# A nanobody against the strands of a fatty acid dehydratase

A glycine in one strand of the target leaves a space where any other residue would put a side chain, with a valine and two leucines nearby. Lysine, arginine and acidic residues lie elsewhere on this site of strands and loops. The protein is 3-hydroxymyristoyl/3-hydroxydecanoyl-(acyl carrier protein) dehydratase from Povalibacter, possibly a single domain of it, and the binder is a nanobody (VHH). All structures and outcomes here are computational predictions, untested by experiment.

Target sequence: MLRIPEIGRVQRTDTGVRLDFAVPASLEYFEGHFPGCALLPGVVQIGWAIEFARQHIPFDASFRSLAGVKFTRVIQPGASITLLLSFDRDRNELTFEYQVDGQPCSGGRALFEVIR

Starting nanobody: QVQLQESGGGLVQAGGSLKLSCTASGLTSNNYTVGWFRQIARKKREFVASINVAFGVINYLDSVKGRFIISRDDAKNTLYLQMNSLKPEDTAVYYCAAWRFPGGFGYVEDVEYWGQGTQVTVSS

Folding the sequences together gives this model.
């Protein structure tokens, strides 16, 4: 199981959080991919976005599905990431976006369902 | 229901300035990115500028960077585009747009709400 990275900087807003962290250079994150293909897998990016959202944004809902997911730039080991997370309580919807050097690399929405 | 209404277009000489406004109603979440696209005659709509409502993250089309300034008045729920040093190639219909992806460049296919557009014409 891939481990989540250590967060370097956290900036909060009323509805979301900005997280700055580095992608670990460990080959463990690339298991299940070809060893010569040094990129952060999309499934890892989604998993980190959801896990960090649960840690930093209070909401009580279970994950249901993904929508509008795009991967437009490769993220490499050791990259310095800004991750933007915002949760819409009326829609139970997490929006996430990964940036490197101020450029969007990936993003999407995770839809949740209220438990009850 | 969400409605976007542009204003401020018109005719201006090259080198001049215009300020576009877009009033939004019905956008009840700040989980949106709002921005401007333009359609130059016989071309597809192209992204011009955006601002993420939650974080204030701003992006520009490279060809307008340094000349155009996007801003937002939260109290009035109004988006602005200050267009300086206008060139004839900036002539287009400018559209206000909103979509739920945070930041970055917007894609036409992801836009959820469009305004009706306002014409900007830059003469030589």
């Amino acid at each position: 199981m891939l481990r989540i990275p250590e967060i370097g900087r956290v900036q909060r807003t009323d509805t979301g959080v900005r997280l700055d962290f580095a992608v670990p250079a460990s080959l463990e994150y690339f298991e299940g991919h070809f060893p010569g293909c040094a990129l952060l897998p999309g499934v890892v990016q989604i998993g980190w976005a959801i896990e960090f959202a649960r840690q930093h944004i209070p909401f009580d809902a279970s994950f249901r599905s993904l929508a509008g997911v795009k991967f437009t730039r490769v993220i490499q080991p050791g990259a310095s990431i800004t991750l933007l997370l915002s949760f819409d309580r009326d829609r139970n919807e997490l929006t996430f976006e990964y940036q490197v050097d101020g450029q969007p690399c990936s993003g999407g929405r995770a839809l949740f369902e209220v438990i009850r | 229901q969400v409605q976007l209404q542009e204003s401020g277009g018109g005719l201006v000489q090259a080198g001049g300035s215009l300020k576009l406004s877009c009033t939004a109603s019905g956008l009840t979440s700040n989980n949106y990115t709002v921005g401007w696209f333009r359609q130059i005659a016989r071309k597809k709509r192209e992204f011009v500028a955006s601002i993420n409502v939650a974080f204030g993250v701003i992006n520009y089309l490279d060809s307008v960077k340094g000349r155009f300034i996007i801003s937002r008045d939260d109290a009035k729920n109004t988006l602005y585009l200050q267009m300086n040093s206008l060139k004839p190639e900036d002539t287009a219909v400018y559209y206000c747009a909103a979509w739920r992806f945070p930041g970055g460049f917007g894609y036409v296919e992801d836009v959820e709400y469009w305004g009706q557009g306002t014409q900007v014409t830059v003469s030589s």

Numbering runs sequentially along each chain and follows no antibody scheme. Each variant is made from and compared with the reference, the best design up to that point.

## 1. Positions 101 and 103

The first variant has lysine in place of Phe101 and histidine in place of Gly103, both in the binder's CDR3. The phenylalanine rests against target Gly68, Lys70 and Gly108, while the glycine's backbone hydrogen-bonds to target Glu97.

Predicted affinity falls, and the binder cannot be placed with confidence. A new positive charge beside target Lys70 could be responsible, as could crowding at the former glycine.

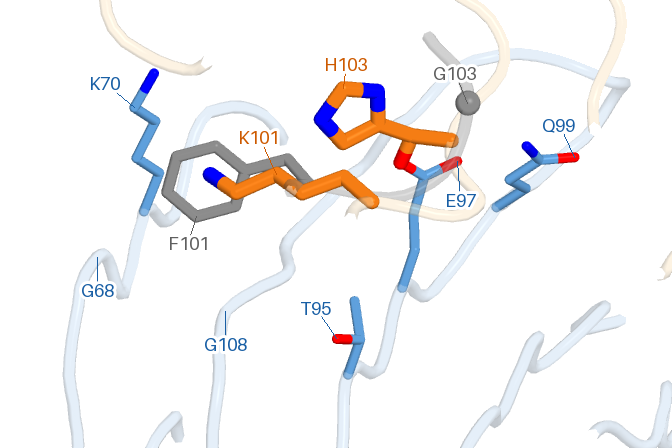
Lys101 and His103 near target Gly68, Lys70, Glu97 and Gly108, with old side chains gray, new ones orange and target residues blue. These views use one predicted model apiece and draw its polar contacts as dashes; some don't hold up in repeat predictions, and the text doesn't count them.

## 2. Positions 55 and 112

Leucine in place of the binder's Phe55 comes with aspartate in place of Glu112. The CDR2 ring lies against target Thr13, Gly16, Val17, Leu84 and Leu85; the CDR3 glutamate only grazes target Arg91.

The modelled interaction gets weaker, with no dependable pose. Leucine may cover the patch less fully than a flat ring, though the shorter acid could also contribute.

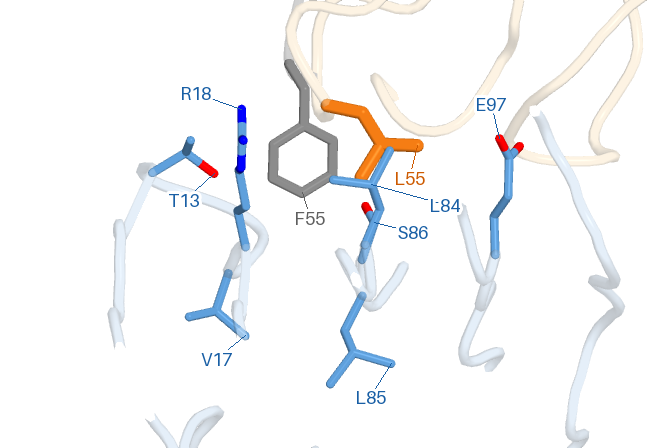
Leu55, overlaid on the reference pose, near target Val17, Leu84 and Leu85.

## 3. Position 55

Tyrosine in place of Phe55 adds a hydroxyl to the binder ring that lies by target Gly16, Val17, Leu84 and Leu85.

This variant is predicted to bind worse, and its placement is uncertain. A polar tip may be costly to bury in these largely nonpolar surroundings.

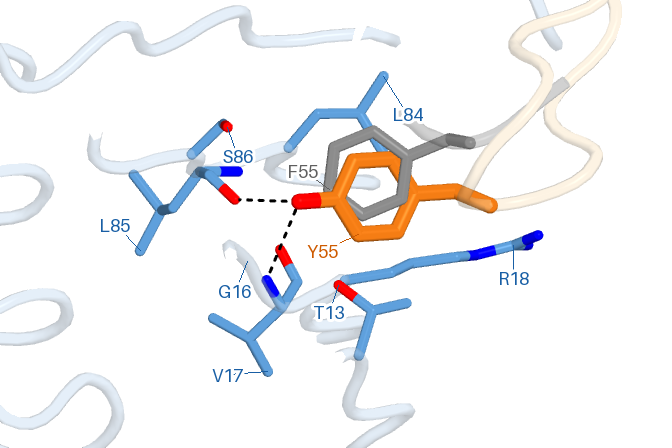
Tyr55 beside target Gly16, Val17, Leu84 and Leu85.

## 4. Position 105

Glycine in place of the binder's Phe105 removes a CDR3 side chain that merely brushes target Pro104.

The modelled interface deteriorates and has no settled arrangement. So faint a contact does not explain this; glycine may leave the loop too flexible.

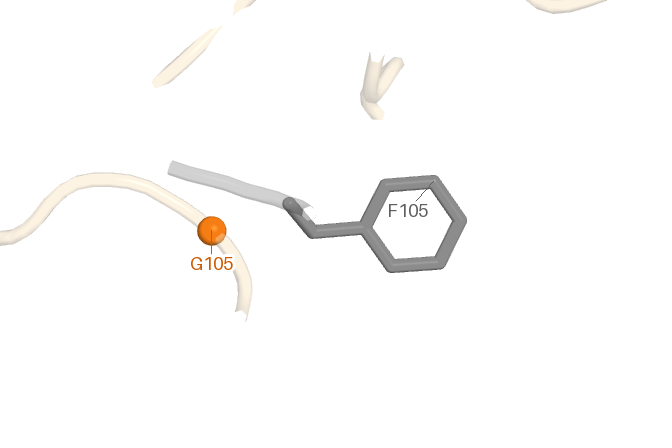
The substitution to Gly105, with no target residue close enough to draw.

## 5. Positions 100 and 105

Here the binder has glutamine in place of Arg100 and isoleucine in place of Phe105. The arginine forms a salt bridge with target Glu93 and lies against the like-charged Arg91 and Arg109 of the target. The phenylalanine skims target Pro104.

Predicted affinity falls, without a reliable pose. Losing the salt bridge may outweigh any relief from repulsion, but the isoleucine's share is unknown.

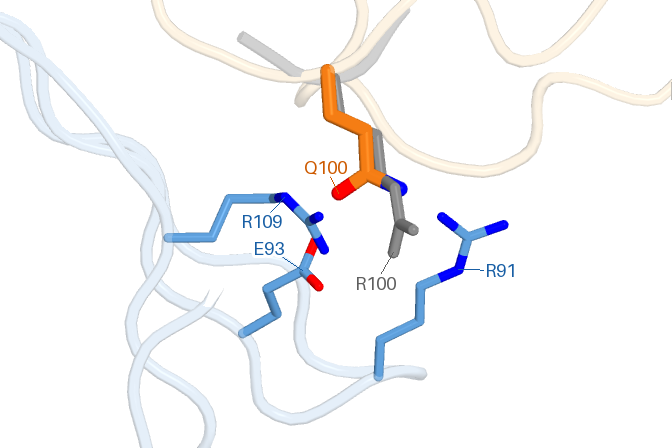
Gln100, overlaid on the reference pose, near target Arg91, Glu93 and Arg109.

## 6. Positions 31 and 55

Aspartate in place of Asn31 joins leucine in place of Phe55. The binder's CDR1 asparagine hydrogen-bonds to target Ser86 and Thr95 and touches Asp88, while its phenylalanine covers the patch around target Gly16.

The result is a weaker modelled interaction and an unresolved pose. The new acid may be repelled by target Asp88, although removing the ring could suffice.

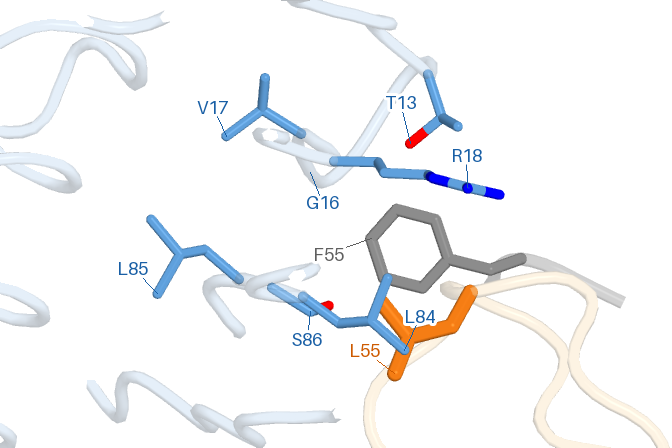
Leu55, overlaid on the reference pose, by target Gly16, Val17 and Leu84.

## 7. Positions 31 and 55

This variant pairs glutamate in place of Asn31 with leucine in place of Phe55, again altering the binder's contacts with target Ser86, Asp88 and Thr95 and with the Gly16 patch.

It too is predicted to bind worse, with no trustworthy placement. Since both acids come with leucine, neither can be judged separately.

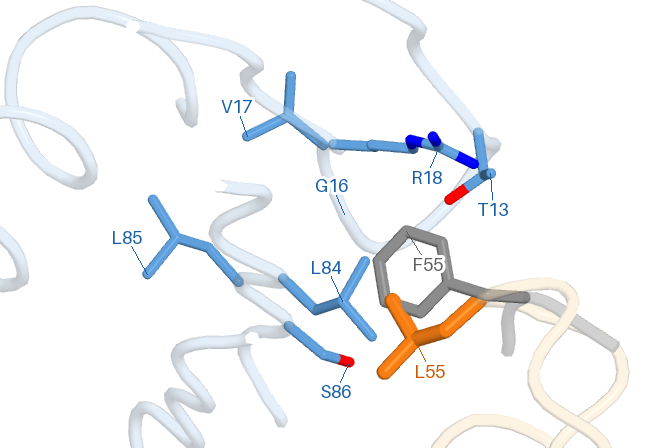
Leu55, overlaid on the reference pose, near target Gly16, Leu84 and Leu85.

## 8. Position 31

Histidine in place of the binder's Asn31 exchanges a ring for the amide that hydrogen-bonds to target Ser86 and Thr95 and touches Asp88.

Predicted affinity rises, and this variant becomes the reference. His31 keeps the Ser86 bond and the Asp88 contact and also leans on target Thr15. The Thr95 bond disappears, as does one between binder Ser29 and target Asp88. The ring's broader surface, still capable of hydrogen bonding, probably more than repays these losses.

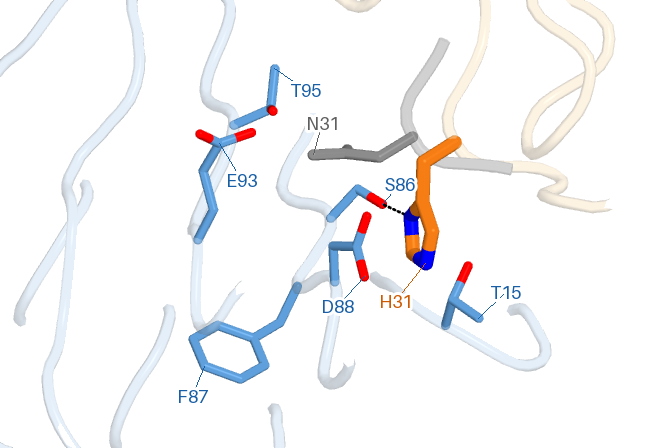
His31 among target Thr15, Ser86, Asp88 and Thr95.

## 9. Positions 100 and 105

Glutamine in place of Arg100 now accompanies serine in place of Phe105. The binder's arginine bridges to target Glu93, and in this reference its phenylalanine lies against target Lys70, Thr72, Glu97, Pro104 and Ser106.

The modelled interface deteriorates sharply, and no firm pose emerges. A salt bridge and a broad packing surface are removed together, so either may account for the drop.

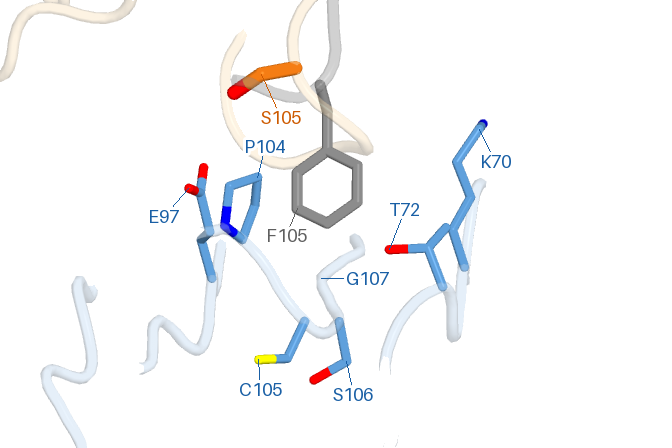
Ser105, overlaid on the reference pose, near target Lys70, Thr72, Glu97 and Pro104.

## 10. Positions 54 and 110

The binder receives methionine in place of Ala54 and glutamate in place of Asp110. The CDR2 alanine scarcely reaches target Thr13 and Thr15; the CDR3 aspartate forms a salt bridge with target Lys70.

The modelled interaction gets stronger, and both substitutions are carried forward. Met54 lies against target Thr13, Thr15 and Ser86, whereas Glu110 has no lasting partner. Binder Arg100 and Glu112 gain salt bridges to target Asp88 and Arg91 respectively, and binder Val57 meets target Leu84. Lost are the contacts of binder Tyr32 with target Arg91, Phe55 with Thr13, and Phe105 with Lys70. Methionine filling vacant space is a plausible cause, but it is not tested alone.

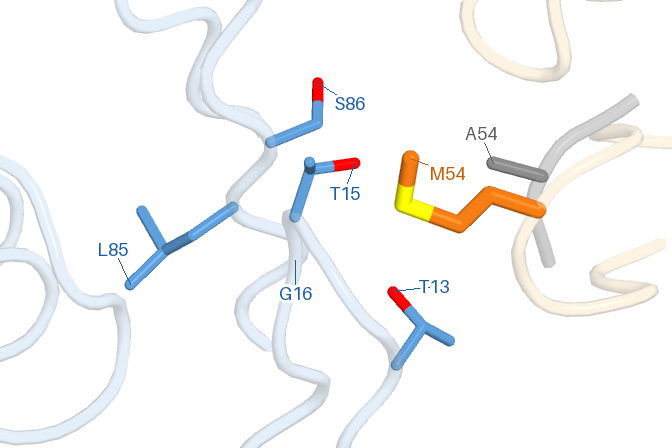
Met54 beside target Thr13, Thr15 and Ser86.

## 11. Position 55

Tyrosine in place of Phe55 returns in the new reference, where the binder's ring touches target Gly16, Val17, Arg18, Leu84 and Leu85.

Predicted affinity falls. Tyr55 stays against Gly16, Val17 and Leu84 and hydrogen-bonds to the backbone of Val17 and Leu85, but no longer packs against Arg18 or Leu85. The new bonds apparently fail to repay the lost packing and the cost of taking a hydroxyl out of water.

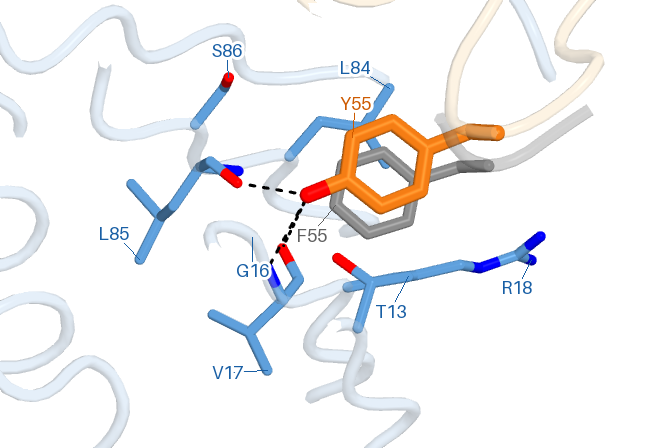
Tyr55 with target Gly16, Val17, Leu84 and Leu85.

## 12. Positions 55 and 102

Leucine in place of Phe55 is combined with glutamate in place of Pro102. The binder's ring occupies the Gly16 patch of the target, and its proline sits against target Thr95, Glu97, Gly107 and Gly108.

The variant is predicted to bind much worse and cannot be confidently positioned. Besides the loss of the ring, glutamate may loosen the loop and repel target Glu97.

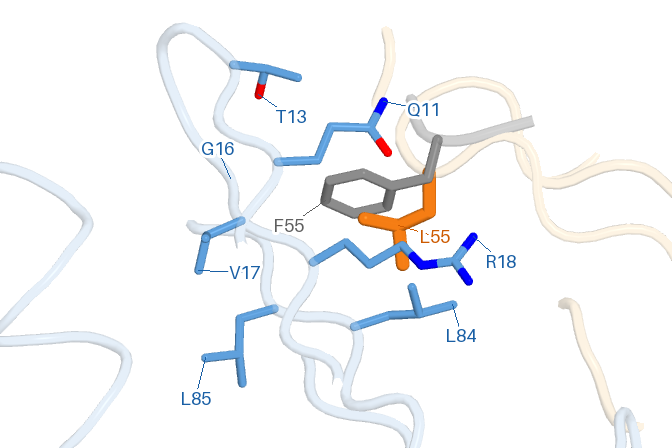
Leu55, overlaid on the reference pose, near target Gly16, Arg18 and Leu84.

## 13. Positions 101 and 105

Tryptophan in place of Phe101 comes with threonine in place of Phe105. Both binder rings now make only glancing contact, the first with target Gly68, Lys70 and Arg109, the second with target Pro104.

The modelled interface improves, giving a new reference. Trp101 spreads across target Lys70, Glu97, Gly107 and Gly108, while Thr105 hydrogen-bonds to Glu97 and rests on Pro104. Binder Tyr32 regains its bond to target Arg91, and binder Pro102 reaches target Phe96. In exchange, binder Gly103 and Gly104 lose backbone bonds to Glu97, and Val57 leaves target Leu84. The larger ring probably suits the open surface over the target's glycines, and the hydroxyl suits the acid, but the credit cannot be divided.

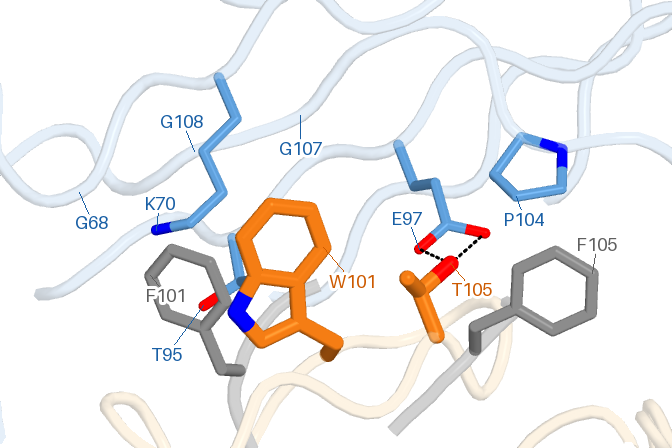
Trp101 and Thr105 near target Lys70, Glu97, Pro104, Gly107 and Gly108.

## 14. Positions 101 and 103

This variant has threonine in place of Trp101 and arginine in place of Gly103. The binder's tryptophan covers target Lys70, Glu97, Gly107 and Gly108, and its glycine makes a backbone hydrogen bond to target Gln99.

Predicted affinity falls steeply, leaving the pose in doubt. Threonine is probably too small to cover that surface, and arginine may not fit the loop; either could dominate.

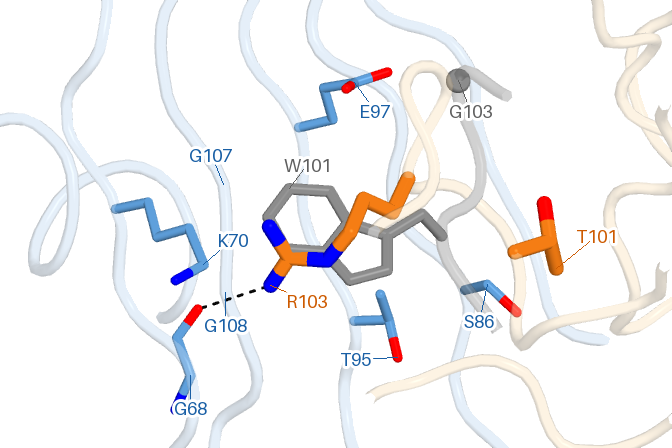
Thr101 and Arg103 near target Lys70, Glu97, Gly107 and Gly108.

## 15. Position 104

Alanine in place of the binder's Gly104 adds one methyl group to a residue in marginal contact with target Glu97.

The modelled interaction gets much weaker, with no credible placement. The contacts do not explain this. The loop may need a backbone conformation that only glycine adopts easily.

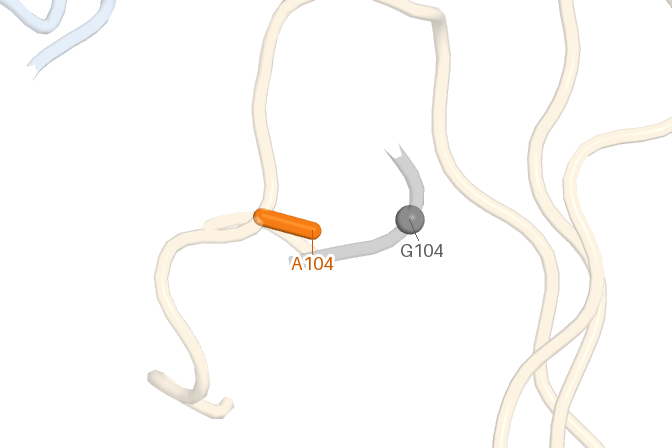
Ala104, overlaid on the reference pose, with no target residue close enough to draw.

## 16. Position 55

Leucine in place of Phe55 is now the sole substitution, replacing the binder ring that touches target Gly16, Val17, Arg18 and Leu84.

The modelled interface deteriorates greatly and loses its defined pose. Being hydrophobic is evidently not enough: the space over Gly16 seems to call for a flat ring. Leucine may therefore also explain much of the decline in the paired variants that contain it.

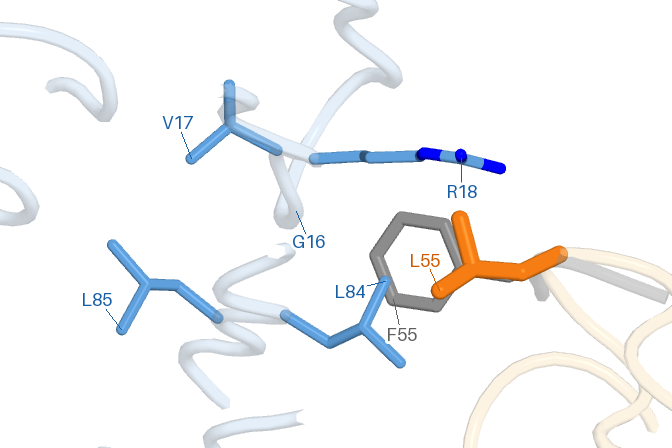
Leu55, overlaid on the reference pose, by target Gly16, Val17, Arg18 and Leu84.

## 17. Position 110

Aspartate in place of Glu110 restores the binder's original residue. In the current reference, the glutamate forms salt bridges with target Lys70 and Arg109.

The variant is predicted to bind better and becomes the reference. Asp110 bridges only to Lys70. Binder Trp101 trades target Gly108 for Ser106, binder Met54 gains contact with target Thr15, and the backbone of binder Gly103 bonds to target Glu97 again. The shorter acid may let CDR3 settle more favorably, which suggests that the gain in variant 10 came from methionine.

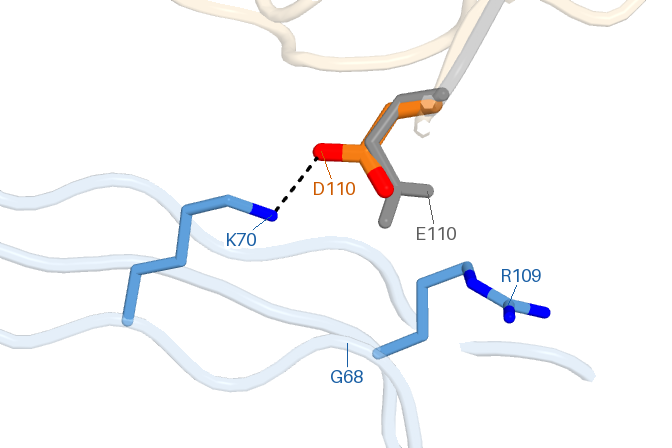
Asp110 near target Gly68, Lys70 and Arg109.

## 18. Position 32

Arginine in place of the binder's Tyr32 replaces a CDR1 side chain that hydrogen-bonds to target Arg91.

Predicted affinity falls a long way, and the binder's position becomes uncertain. The substitution probably turns a hydrogen bond into repulsion between two arginines.

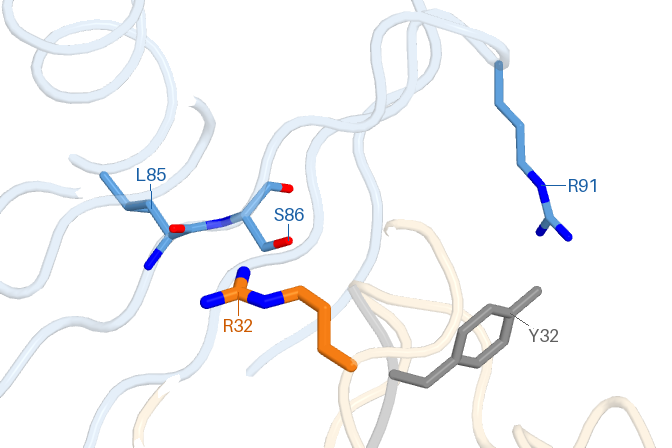
Arg32, overlaid on the reference pose, near target Ser86 and Arg91.

## What the target asks of a binder

The best design overall is variant 17, which differs from the start at His31, Met54, Trp101 and Thr105. It is predicted to bind far better, with a confidently modelled interface.

Final nanobody: QVQLQESGGGLVQAGGSLKLSCTASGLTSNHYTVGWFRQIARKKREFVASINVMFGVINYLDSVKGRFIISRDDAKNTLYLQMNSLKPEDTAVYYCAAWRWPGGTGYVEDVEYWGQGTQVTVSS

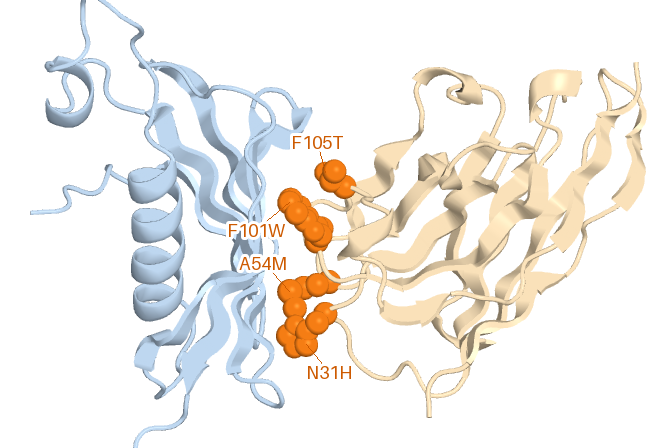
The final complex, with the target pale blue, the binder pale orange and side chains that differ from the start as orange spheres.

The predictions favor phenylalanine at binder position 55, over target Gly16 and its hydrophobic neighbors; both leucine and tyrosine fare worse. Nearby, they favor histidine at 31, bonded to target Ser86, and probably methionine at 54, against target Thr13 and Thr15.

In CDR3, the favored combination is tryptophan at 101, across target Lys70 and Gly107, and threonine at 105, bonded to target Glu97. Between them, binder Pro102 supplies packing, while Gly103 and Gly104 offer their backbones to Glu97.

Polar partners complete the modelled interface. Binder Glu109 and Asp110 pair with target Lys70, with aspartate preferred to glutamate at 110. Binder Tyr32 and Glu112 engage target Arg91, and binder Arg100 pairs with target Asp88.

The predictions argue against arginine at binder position 32, even a methyl group at 104, and glycine at 105. Acids at 31 or 102, glutamine at 100, lysine or threonine at 101 and bulky residues at 103 also look unfavorable, though each appears only alongside another substitution.